Researcher: A lysine on one helix of the target, a winged helix-turn-helix domain-containing protein from Microbacterium, sits between a leucine and a glutamate of our antibody Fv.

Target: MPVYAVPSLSPEVERAINVLGANAARLAVLGFIARHPGSLVSEIAEGTGLAVGTVKIHVSALTALEVLDPDPAVSVPYADRRGRHTRYTARVDALTAHYRDLGKLLGLTK

Starting Fv: VH: QVQLVQSGAEVKKPGASVKVSCKASGYTFTVYLSQWVRQAPGQGLEWMGEINPFDGETEYTENFKDRVTMTRDTSTSTVYMELSSLRSEDTAVYYCARLYFSDSDPVYFDVWGQGTLVTVSS VL: DIQMTQSPSSLSASVGDRVTITCGASENIKNALNWYQQKPGKAPKLLIYGADNLEDGVPSRFSGSGSGTDFTLTISSLQPEDFATYYCQNYLGTDYTFGQGTKVEIK

Predicted starting complex, target first:
Amino acid sequence: MPVYAVPSLSPEVERAINVLGANAARLAVLGFIARHPGSLVSEIAEGTGLAVGTVKIHVSALTALEVLDPDPAVSVPYADRRGRHTRYTARVDALTAHYRDLGKLLGLTK
Amino acid sequence: QVQLVQSGAEVKKPGASVKVSCKASGYTFTVYLSQWVRQAPGQGLEWMGEINPFDGETEYTENFKDRVTMTRDTSTSTVYMELSSLRSEDTAVYYCARLYFSDSDPVYFDVWGQGTLVTVSS
Amino acid sequence: DIQMTQSPSSLSASVGDRVTITCGASENIKNALNWYQQKPGKAPKLLIYGADNLEDGVPSRFSGSGSGTDFTLTISSLQPEDFATYYCQNYLGTDYTFGQGTKVEIK
Repeated sequence: MPVYAVPSLSPEVERAINVLGANAARLAVLGFIARHPGSLVSEIAEGTGLAVGTVKIHVSALTALEVLDPDPAVSVPYADRRGRHTRYTARVDALTAHYRDLGKLLGLTK
Repeated sequence: QVQLVQSGAEVKKPGASVKVSCKASGYTFTVYLSQWVRQAPGQGLEWMGEINPFDGETEYTENFKDRVTMTRDTSTSTVYMELSSLRSEDTAVYYCARLYFSDSDPVYFDVWGQGTLVTVSS
Repeated sequence: DIQMTQSPSSLSASVGDRVTITCGASENIKNALNWYQQKPGKAPKLLIYGADNLEDGVPSRFSGSGSGTDFTLTISSLQPEDFATYYCQNYLGTDYTFGQGTKVEIK
């Protein structure tokens, strides 16, 4: 088992890494949605070349990280969605904030 | 110490329903999709469907869509599979599993429950 | 729906033998294939994901190969603990279909 230092980063930076930097498939999913607002899981999978299950996991994670707006909203019980498939739109304000937090760490803030 | 613990064995009559529970521990319940797979005696594995515990979204195979209902309770980290209108050919071990994901594309069932035997007999 | 067909359904082999199991997909699934091992009375255990990636803790005598529609699981030198049933599984689409299984028995 390797032993190495684990850096102590701020919660803001760690959240930004989870959104933007921790997983290539997640970033690919997010990038597709940012360019194609209101995308279905099937459209994201086709556009990224990722497996449907991969896309499902990452849209769920990105929604939990509050960088996607699902339609219908998570607060709508699944039974009340009447079979509608969820469409995802990226929250530009949240993405901008995460990008800025990484920029602050690197000394790139404006 | 990721673990899925299922409810105990059930004996049912034809026409009844069964509801099997699967309690998750050792991981963030809402991050990973939950799977259900059954195996009749001496037979292979049959995927039945999945539920996303984050929002409750489900996917069922054609063979089961008219008889299966999957639900979850996020407060207890538990998923449920209910199969109605039971017949003798529904006698099987029912497994829950977690859909795990890699850093890239592959997904797979990395952790399985211990299985729940459901016996349907008159 | 993508169907998975394994061959053979069963085989008998001796300790030390090289064992090859094949799995065919009804349509192109790229490399979206997993292999599981199941022993009697136990839940399945992942061996290989994404056609050729060995899961942590799985012995190096197991290997996977193939892409598209034709996939192979190989055990280079069969050990006593390898007598089990092996399943392939597709994960490309919405359904996670399994092959029918290959039972590996002691000769």

Numbering is sequential along each chain. H: and L: mark heavy and light residues, and unprefixed residues are the target's. What are we judging by?

Modeller: Every structure and outcome here is predicted by computer, not measured. Each mutant is compared with the reference, the best design so far.

Researcher: In CDR-H2, H:Asn52 hydrogen-bonds to Ser60. What does H:Asn52Trp do?

Modeller: The modelled interface improves, and this becomes the reference. Tryptophan keeps that bond and spreads over Val41, Lys56, Val59 and Ser60. The added buried surface probably outweighs two backbone hydrogen bonds lost elsewhere.

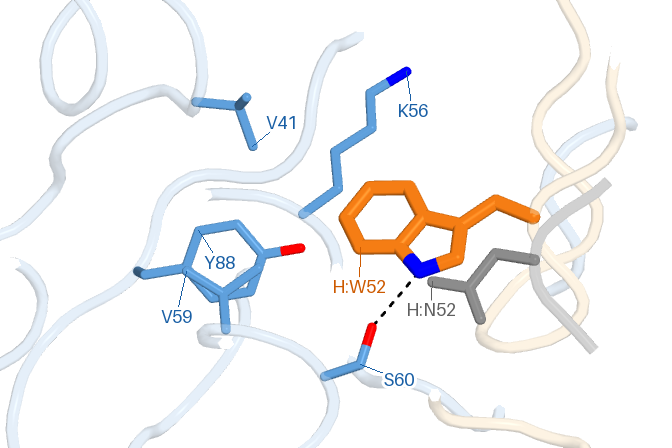
H:Asn52Trp near Val41, Lys56, Val59 and Ser60, with the old side chain gray, the new orange and target residues blue. Here and below, any dashes link polar atoms that lie close in one sampled model; only those that persist from model to model count as bonds in the text.

Researcher: And H:Glu57Gln + H:Asp105Thr? The glutamate pairs with Lys56 and touches Tyr78. The aspartate, in CDR-H3, meets Leu50 and hydrogen-bonds to Thr54 and Ala51's backbone.

Modeller: This ranks far lower. Glutamine loses the salt bridge, and threonine's side chain makes neither hydrogen bond. Either loss could be responsible.

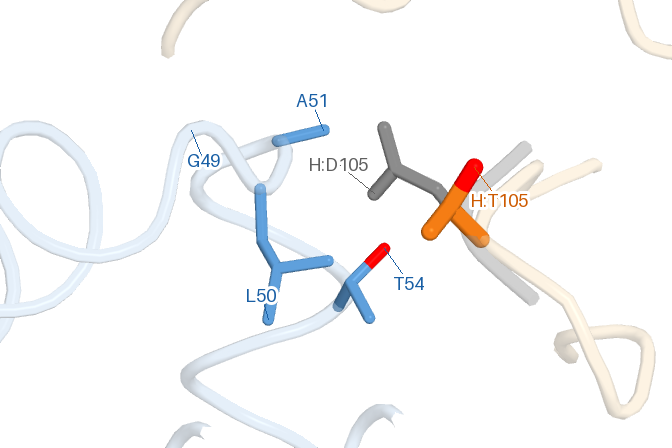
H:Asp105Thr beside Leu50, Ala51 and Thr54.

Researcher: What about H:Tyr100Ser + H:Asp105Asn, changing that aspartate and a tyrosine with no steady contact?

Modeller: The pair ranks higher and is carried forward. Asparagine keeps all the aspartate's contacts, so they apparently need no charge. Serine grazes Ile57, and H:Ser102 regains a backbone bond to Asn23. Neither swap can be credited alone.

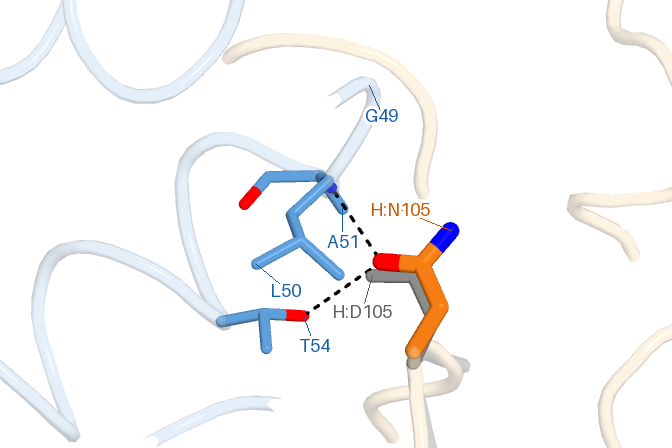
H:Asp105Asn beside Leu50, Ala51 and Thr54.

Researcher: In CDR-H1, H:Val31 touches Ala61 and its backbone bonds to Ser60. How does H:Val31Leu fare?

Modeller: The modelled interface deteriorates sharply. Leucine still reaches Ala61, but the Ser60 bond goes, as do some CDR-H2 contacts. Branching farther from the backbone may fit poorly against this helix.

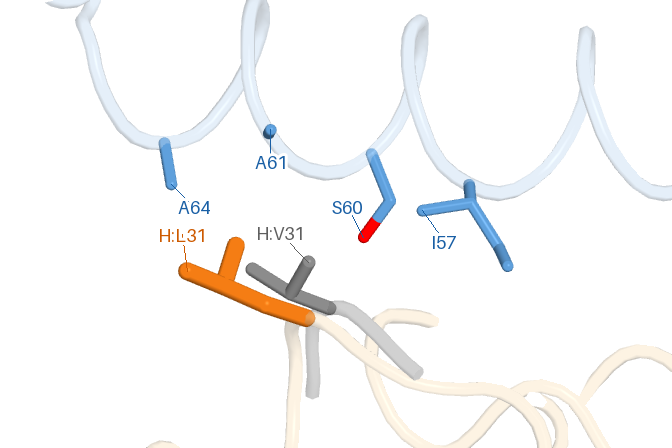
H:Val31Leu near Ile57, Ser60 and Ala61.

Researcher: H:Phe54 covers Ser60, Thr63, Val74 and Tyr88. Suppose we take H:Phe54Leu?

Modeller: The ranking is essentially unchanged, so phenylalanine stays. Leucine retains Thr63 and Val74, suggesting that a nonpolar side chain suffices. The H:Glu57 salt bridge disappears without evident cost.

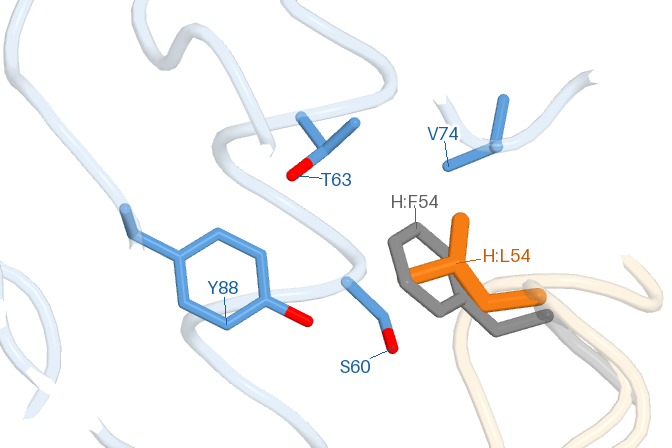
H:Phe54Leu near Ser60, Thr63, Val74 and Tyr88.

Researcher: Consider H:Leu99Ile + H:Asn105Gly. The leucine lies against Gly53 and Ile57, while the asparagine holds Leu50, Ala51 and Thr54.

Modeller: That mutant ranks much lower. Isoleucine only skims Ile57, and glycine keeps just the backbone bond to Thr54. Both positions lose their grip, so both may contribute.

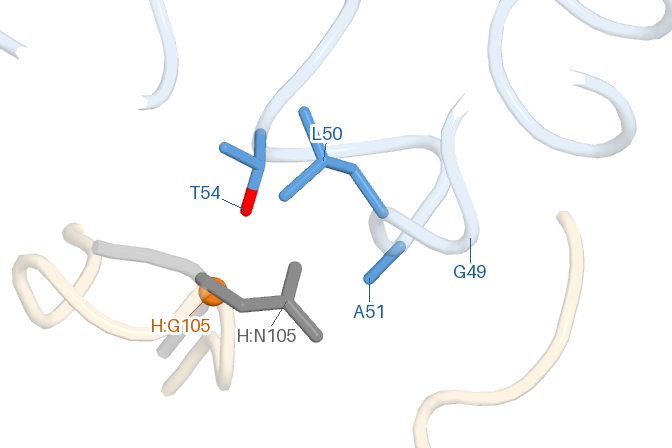
H:Asn105Gly beside Leu50, Ala51 and Thr54.

Researcher: How about H:Ser100Val + H:Phe101His? The serine brushes Ile57, and the phenylalanine rests on Ile57 and His58.

Modeller: The modelled interface deteriorates. Both keep their partners, although nearby contacts shift. A more polar ring may suit Ile57 less well, but valine could also be the cause.

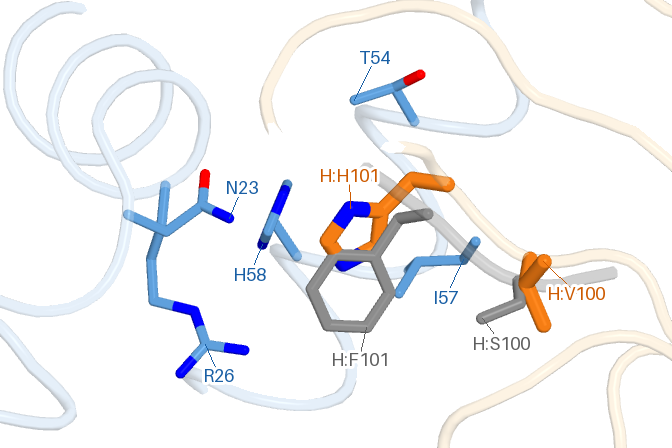
H:Phe101His and H:Ser100Val near Asn23, Ile57 and His58.

Researcher: H:Glu59 lightly touches Lys56, and L:Thr94 in CDR-L3 meets Val52. What happens with H:Glu59Ala + L:Thr94Leu?

Modeller: It ranks about level, and the reference stands. Alanine has no steady contact and leucine still meets Val52. Presumably this glutamate is too peripheral to matter much.

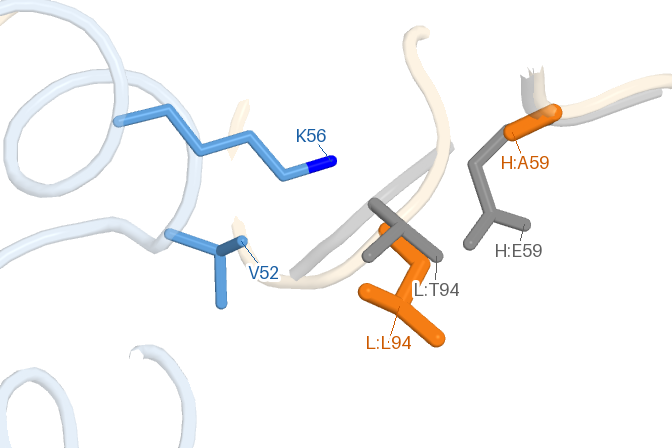
L:Thr94Leu and H:Glu59Ala near Val52 and Lys56.

Researcher: Take H:Trp52Asp + H:Glu57Met, replacing the ring over Val41, Lys56, Val59 and Ser60, and the glutamate at Lys56 and Tyr78.

Modeller: It ranks lower. Aspartate offers only a Ser60 hydrogen bond, and methionine keeps Tyr78 without the salt bridge. Lost ring packing is a plausible cause, given the earlier tryptophan result, though it isn't isolated here.

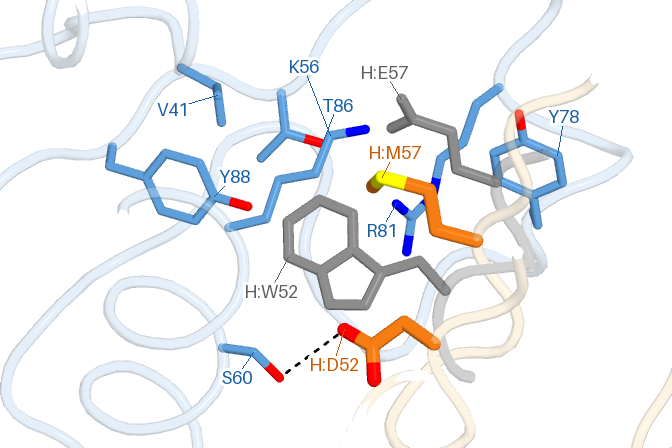
H:Trp52Asp and H:Glu57Met near Lys56, Ser60 and Tyr78.

Researcher: And H:Val31Ile + H:Glu50Asp? The valine contacts Ser60 and Ala61, and the glutamate forms a salt bridge with Lys56.

Modeller: The modelled interface improves, giving a new reference. Isoleucine keeps both contacts, perhaps because it branches at the beta carbon like valine. The shorter aspartate loses Lys56, which still pairs with H:Glu57. These contacts don't explain the gain or show which swap supplies it.

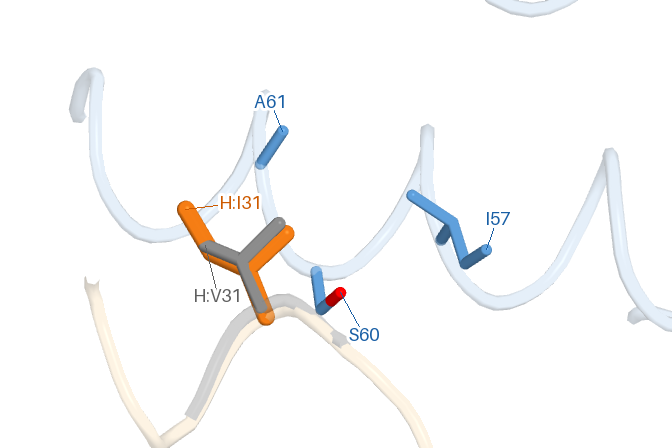
H:Val31Ile near Ile57, Ser60 and Ala61.

Researcher: What of H:Phe54Leu + H:Phe101Val, removing the ring over Ser60, Thr63, Val74 and Tyr88, and the one against Ile57 and His58?

Modeller: The ranking holds steady, and neither is adopted. Leucine keeps Thr63 and Val74, while valine keeps Ile57 and trades His58 for Thr54. Nonpolar contact seems to count more than aromaticity.

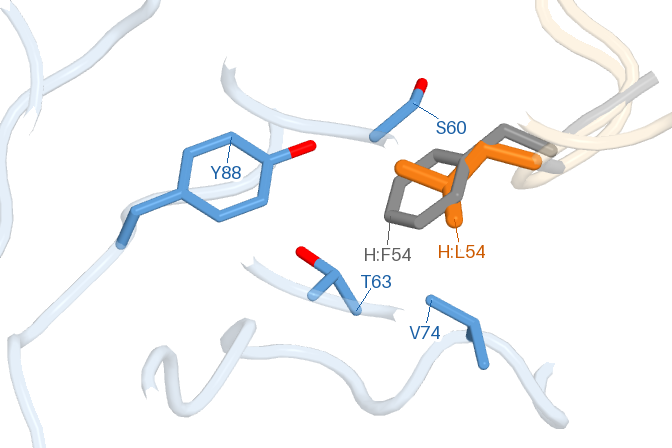
H:Phe54Leu beside Ser60, Thr63, Val74 and Tyr88.

Researcher: Suppose that same ring changes in H:Phe54Leu + H:Val107Leu, where the valine touches Thr54?

Modeller: This one ranks lower. H:Leu54 retains only Val74, while H:Leu107 adds Gly53. Since H:Phe54Leu is tolerated in other mutants, I suspect the extra bulk at H:107.

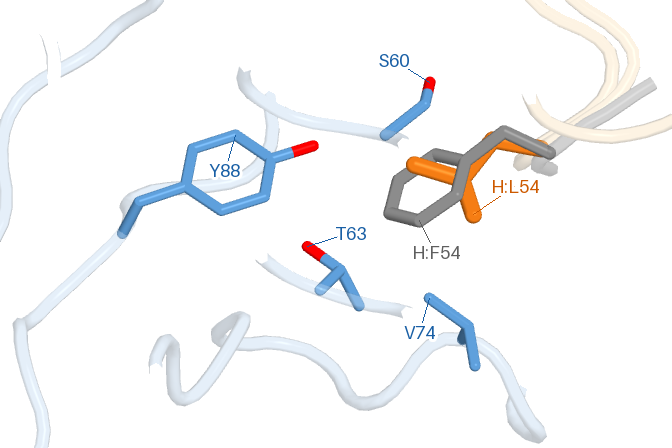
H:Phe54Leu near Thr63, Val74 and Tyr88.

Researcher: H:Pro106 only grazes Thr54. What does H:Pro106Asp give?

Modeller: The modelled interface deteriorates. Aspartate's contact is equally faint, and H:Ser102 loses Asn23. Proline may help hold CDR-H3 in shape.

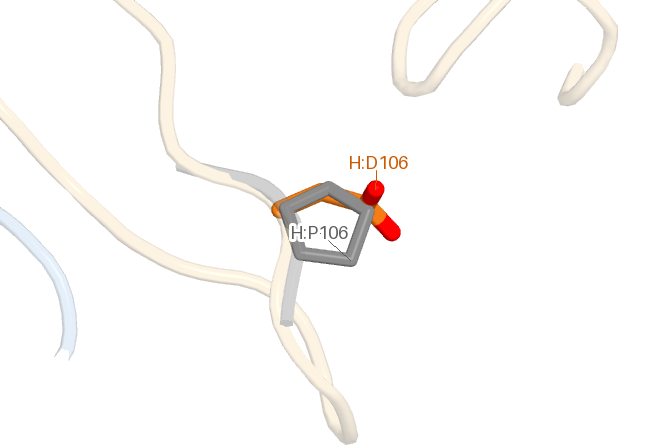
H:Pro106Asp, with no target residue close enough to draw.

Researcher: In CDR-L3, L:Tyr91 sits against Ala51. And with L:Tyr91Phe?

Modeller: There is no appreciable change, so tyrosine remains. Phenylalanine makes the same contact, implying that the hydroxyl adds little.

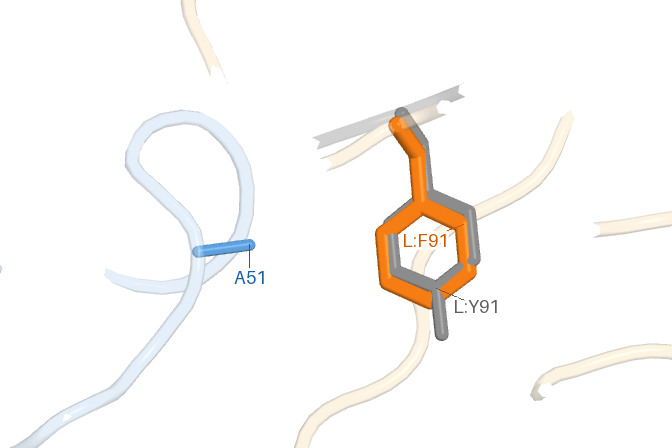
L:Tyr91Phe beside Ala51.

Researcher: Nearby, L:Gly93 skims Val52 and Gly53. How does L:Gly93Arg compare?

Modeller: It ranks alongside the reference without replacing it. Arginine touches both just as lightly and probably points toward solvent.

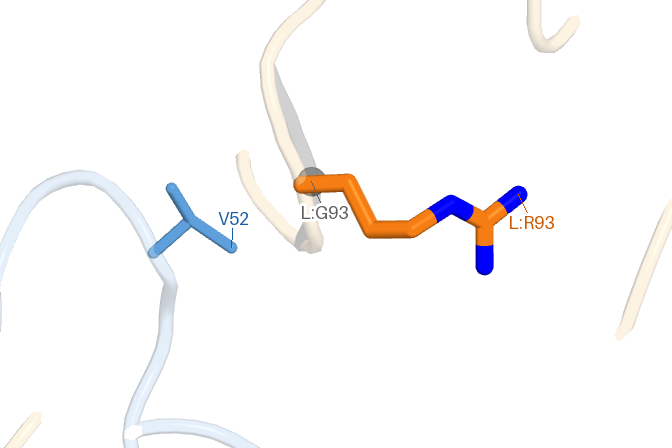
L:Gly93Arg beside Val52.

Researcher: And H:Phe101Val + L:Thr94Ser, altering the contacts with Ile57 and His58, and with Val52?

Modeller: The two designs come out about even, and we keep the reference. Valine meets Thr54 and Ile57, while serine merely brushes Val52 and Lys56. Both positions seem to accept smaller side chains.

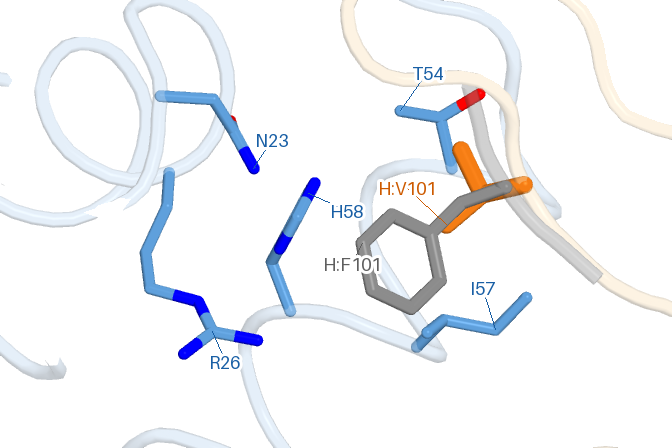
H:Phe101Val near Thr54, Ile57 and His58.

Researcher: What about H:Val107Leu + L:Lys30Tyr? The valine touches Thr54, and the CDR-L1 lysine has no steady partner in this reference.

Modeller: The mutant ranks far lower. Tyrosine finds no partner either. Leucine adds Gly53, but H:Leu99 loses Ile57 and L:Tyr91 loses Ala51. Leucine may crowd its neighbours, although tyrosine could share the blame.

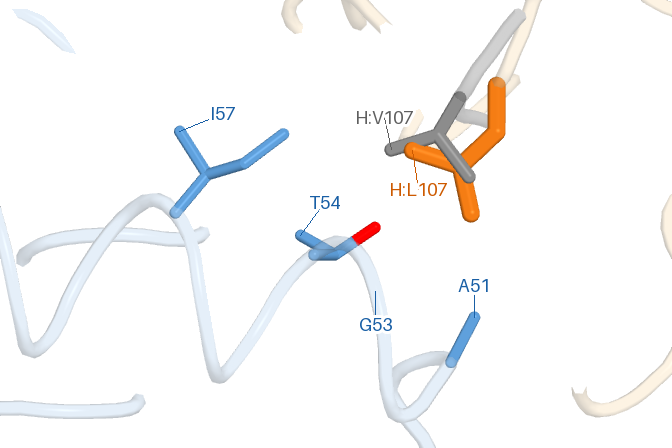
H:Val107Leu near Ala51, Gly53, Thr54 and Ile57.

Researcher: Consider H:Ile31Ala + H:Asp103Asn. The isoleucine engages Ser60 and Ala61, and the aspartate faintly touches Asn23, Ala24 and Ala25.

Modeller: The modelled interface deteriorates greatly. Alanine loses Ala61 and the Ser60 bond, while asparagine gains a backbone bond to Ala24. The smaller side chain at H:31 is a likely cause, but the lost charge could matter too.

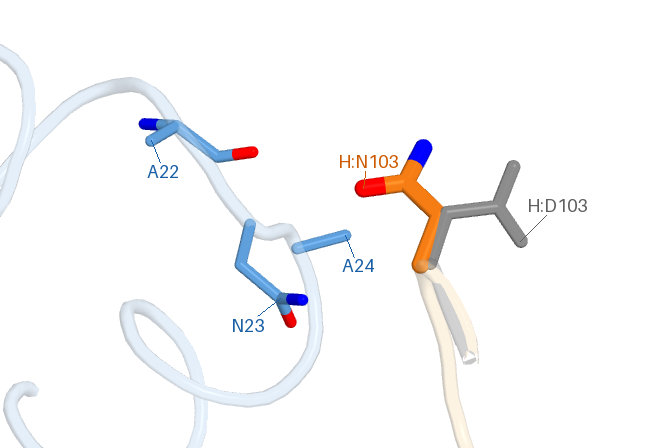
H:Asp103Asn near Ala22, Asn23 and Ala24.

Researcher: Which design comes out best overall?

Modeller: The one carrying H:Val31Ile + H:Glu50Asp + H:Asn52Trp + H:Tyr100Ser + H:Asp105Asn. It ranks far higher than the start, with a confidently predicted interface.

Final Fv: VH: QVQLVQSGAEVKKPGASVKVSCKASGYTFTIYLSQWVRQAPGQGLEWMGDIWPFDGETEYTENFKDRVTMTRDTSTSTVYMELSSLRSEDTAVYYCARLSFSDSNPVYFDVWGQGTLVTVSS VL: DIQMTQSPSSLSASVGDRVTITCGASENIKNALNWYQQKPGKAPKLLIYGADNLEDGVPSRFSGSGSGTDFTLTISSLQPEDFATYYCQNYLGTDYTFGQGTKVEIK

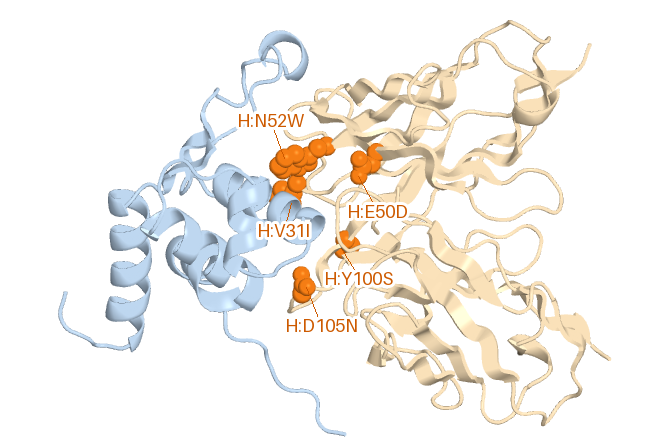
The final complex, target pale blue and binder pale orange, with side chains that differ from the start as orange spheres.

Researcher: So what does this target want from a binder?

Modeller: The predictions favor close coverage of the helix from Val52 to Thr63. That means tryptophan at H:52 over Lys56, Val59 and Ser60, a beta-branched isoleucine or valine at H:31 by Ala61, and an asparagine or aspartate at H:105 bonding to Ala51 and Thr54. Nonpolar side chains suit H:54, H:99 and H:101, and H:54 and H:101 need not be aromatic.

The best design also pairs H:Glu57 with Lys56 and H:Asp55 with Arg81, though neither salt bridge is shown to be essential. The CDR-L3 swaps tried make little difference.

The predictions argue against leucine at H:31 and aspartate in place of H:Pro106. Less certainly, because these come from paired swaps, they disfavor alanine at H:31, aspartate at H:52, histidine at H:101, threonine or glycine at H:105, and leucine at H:107.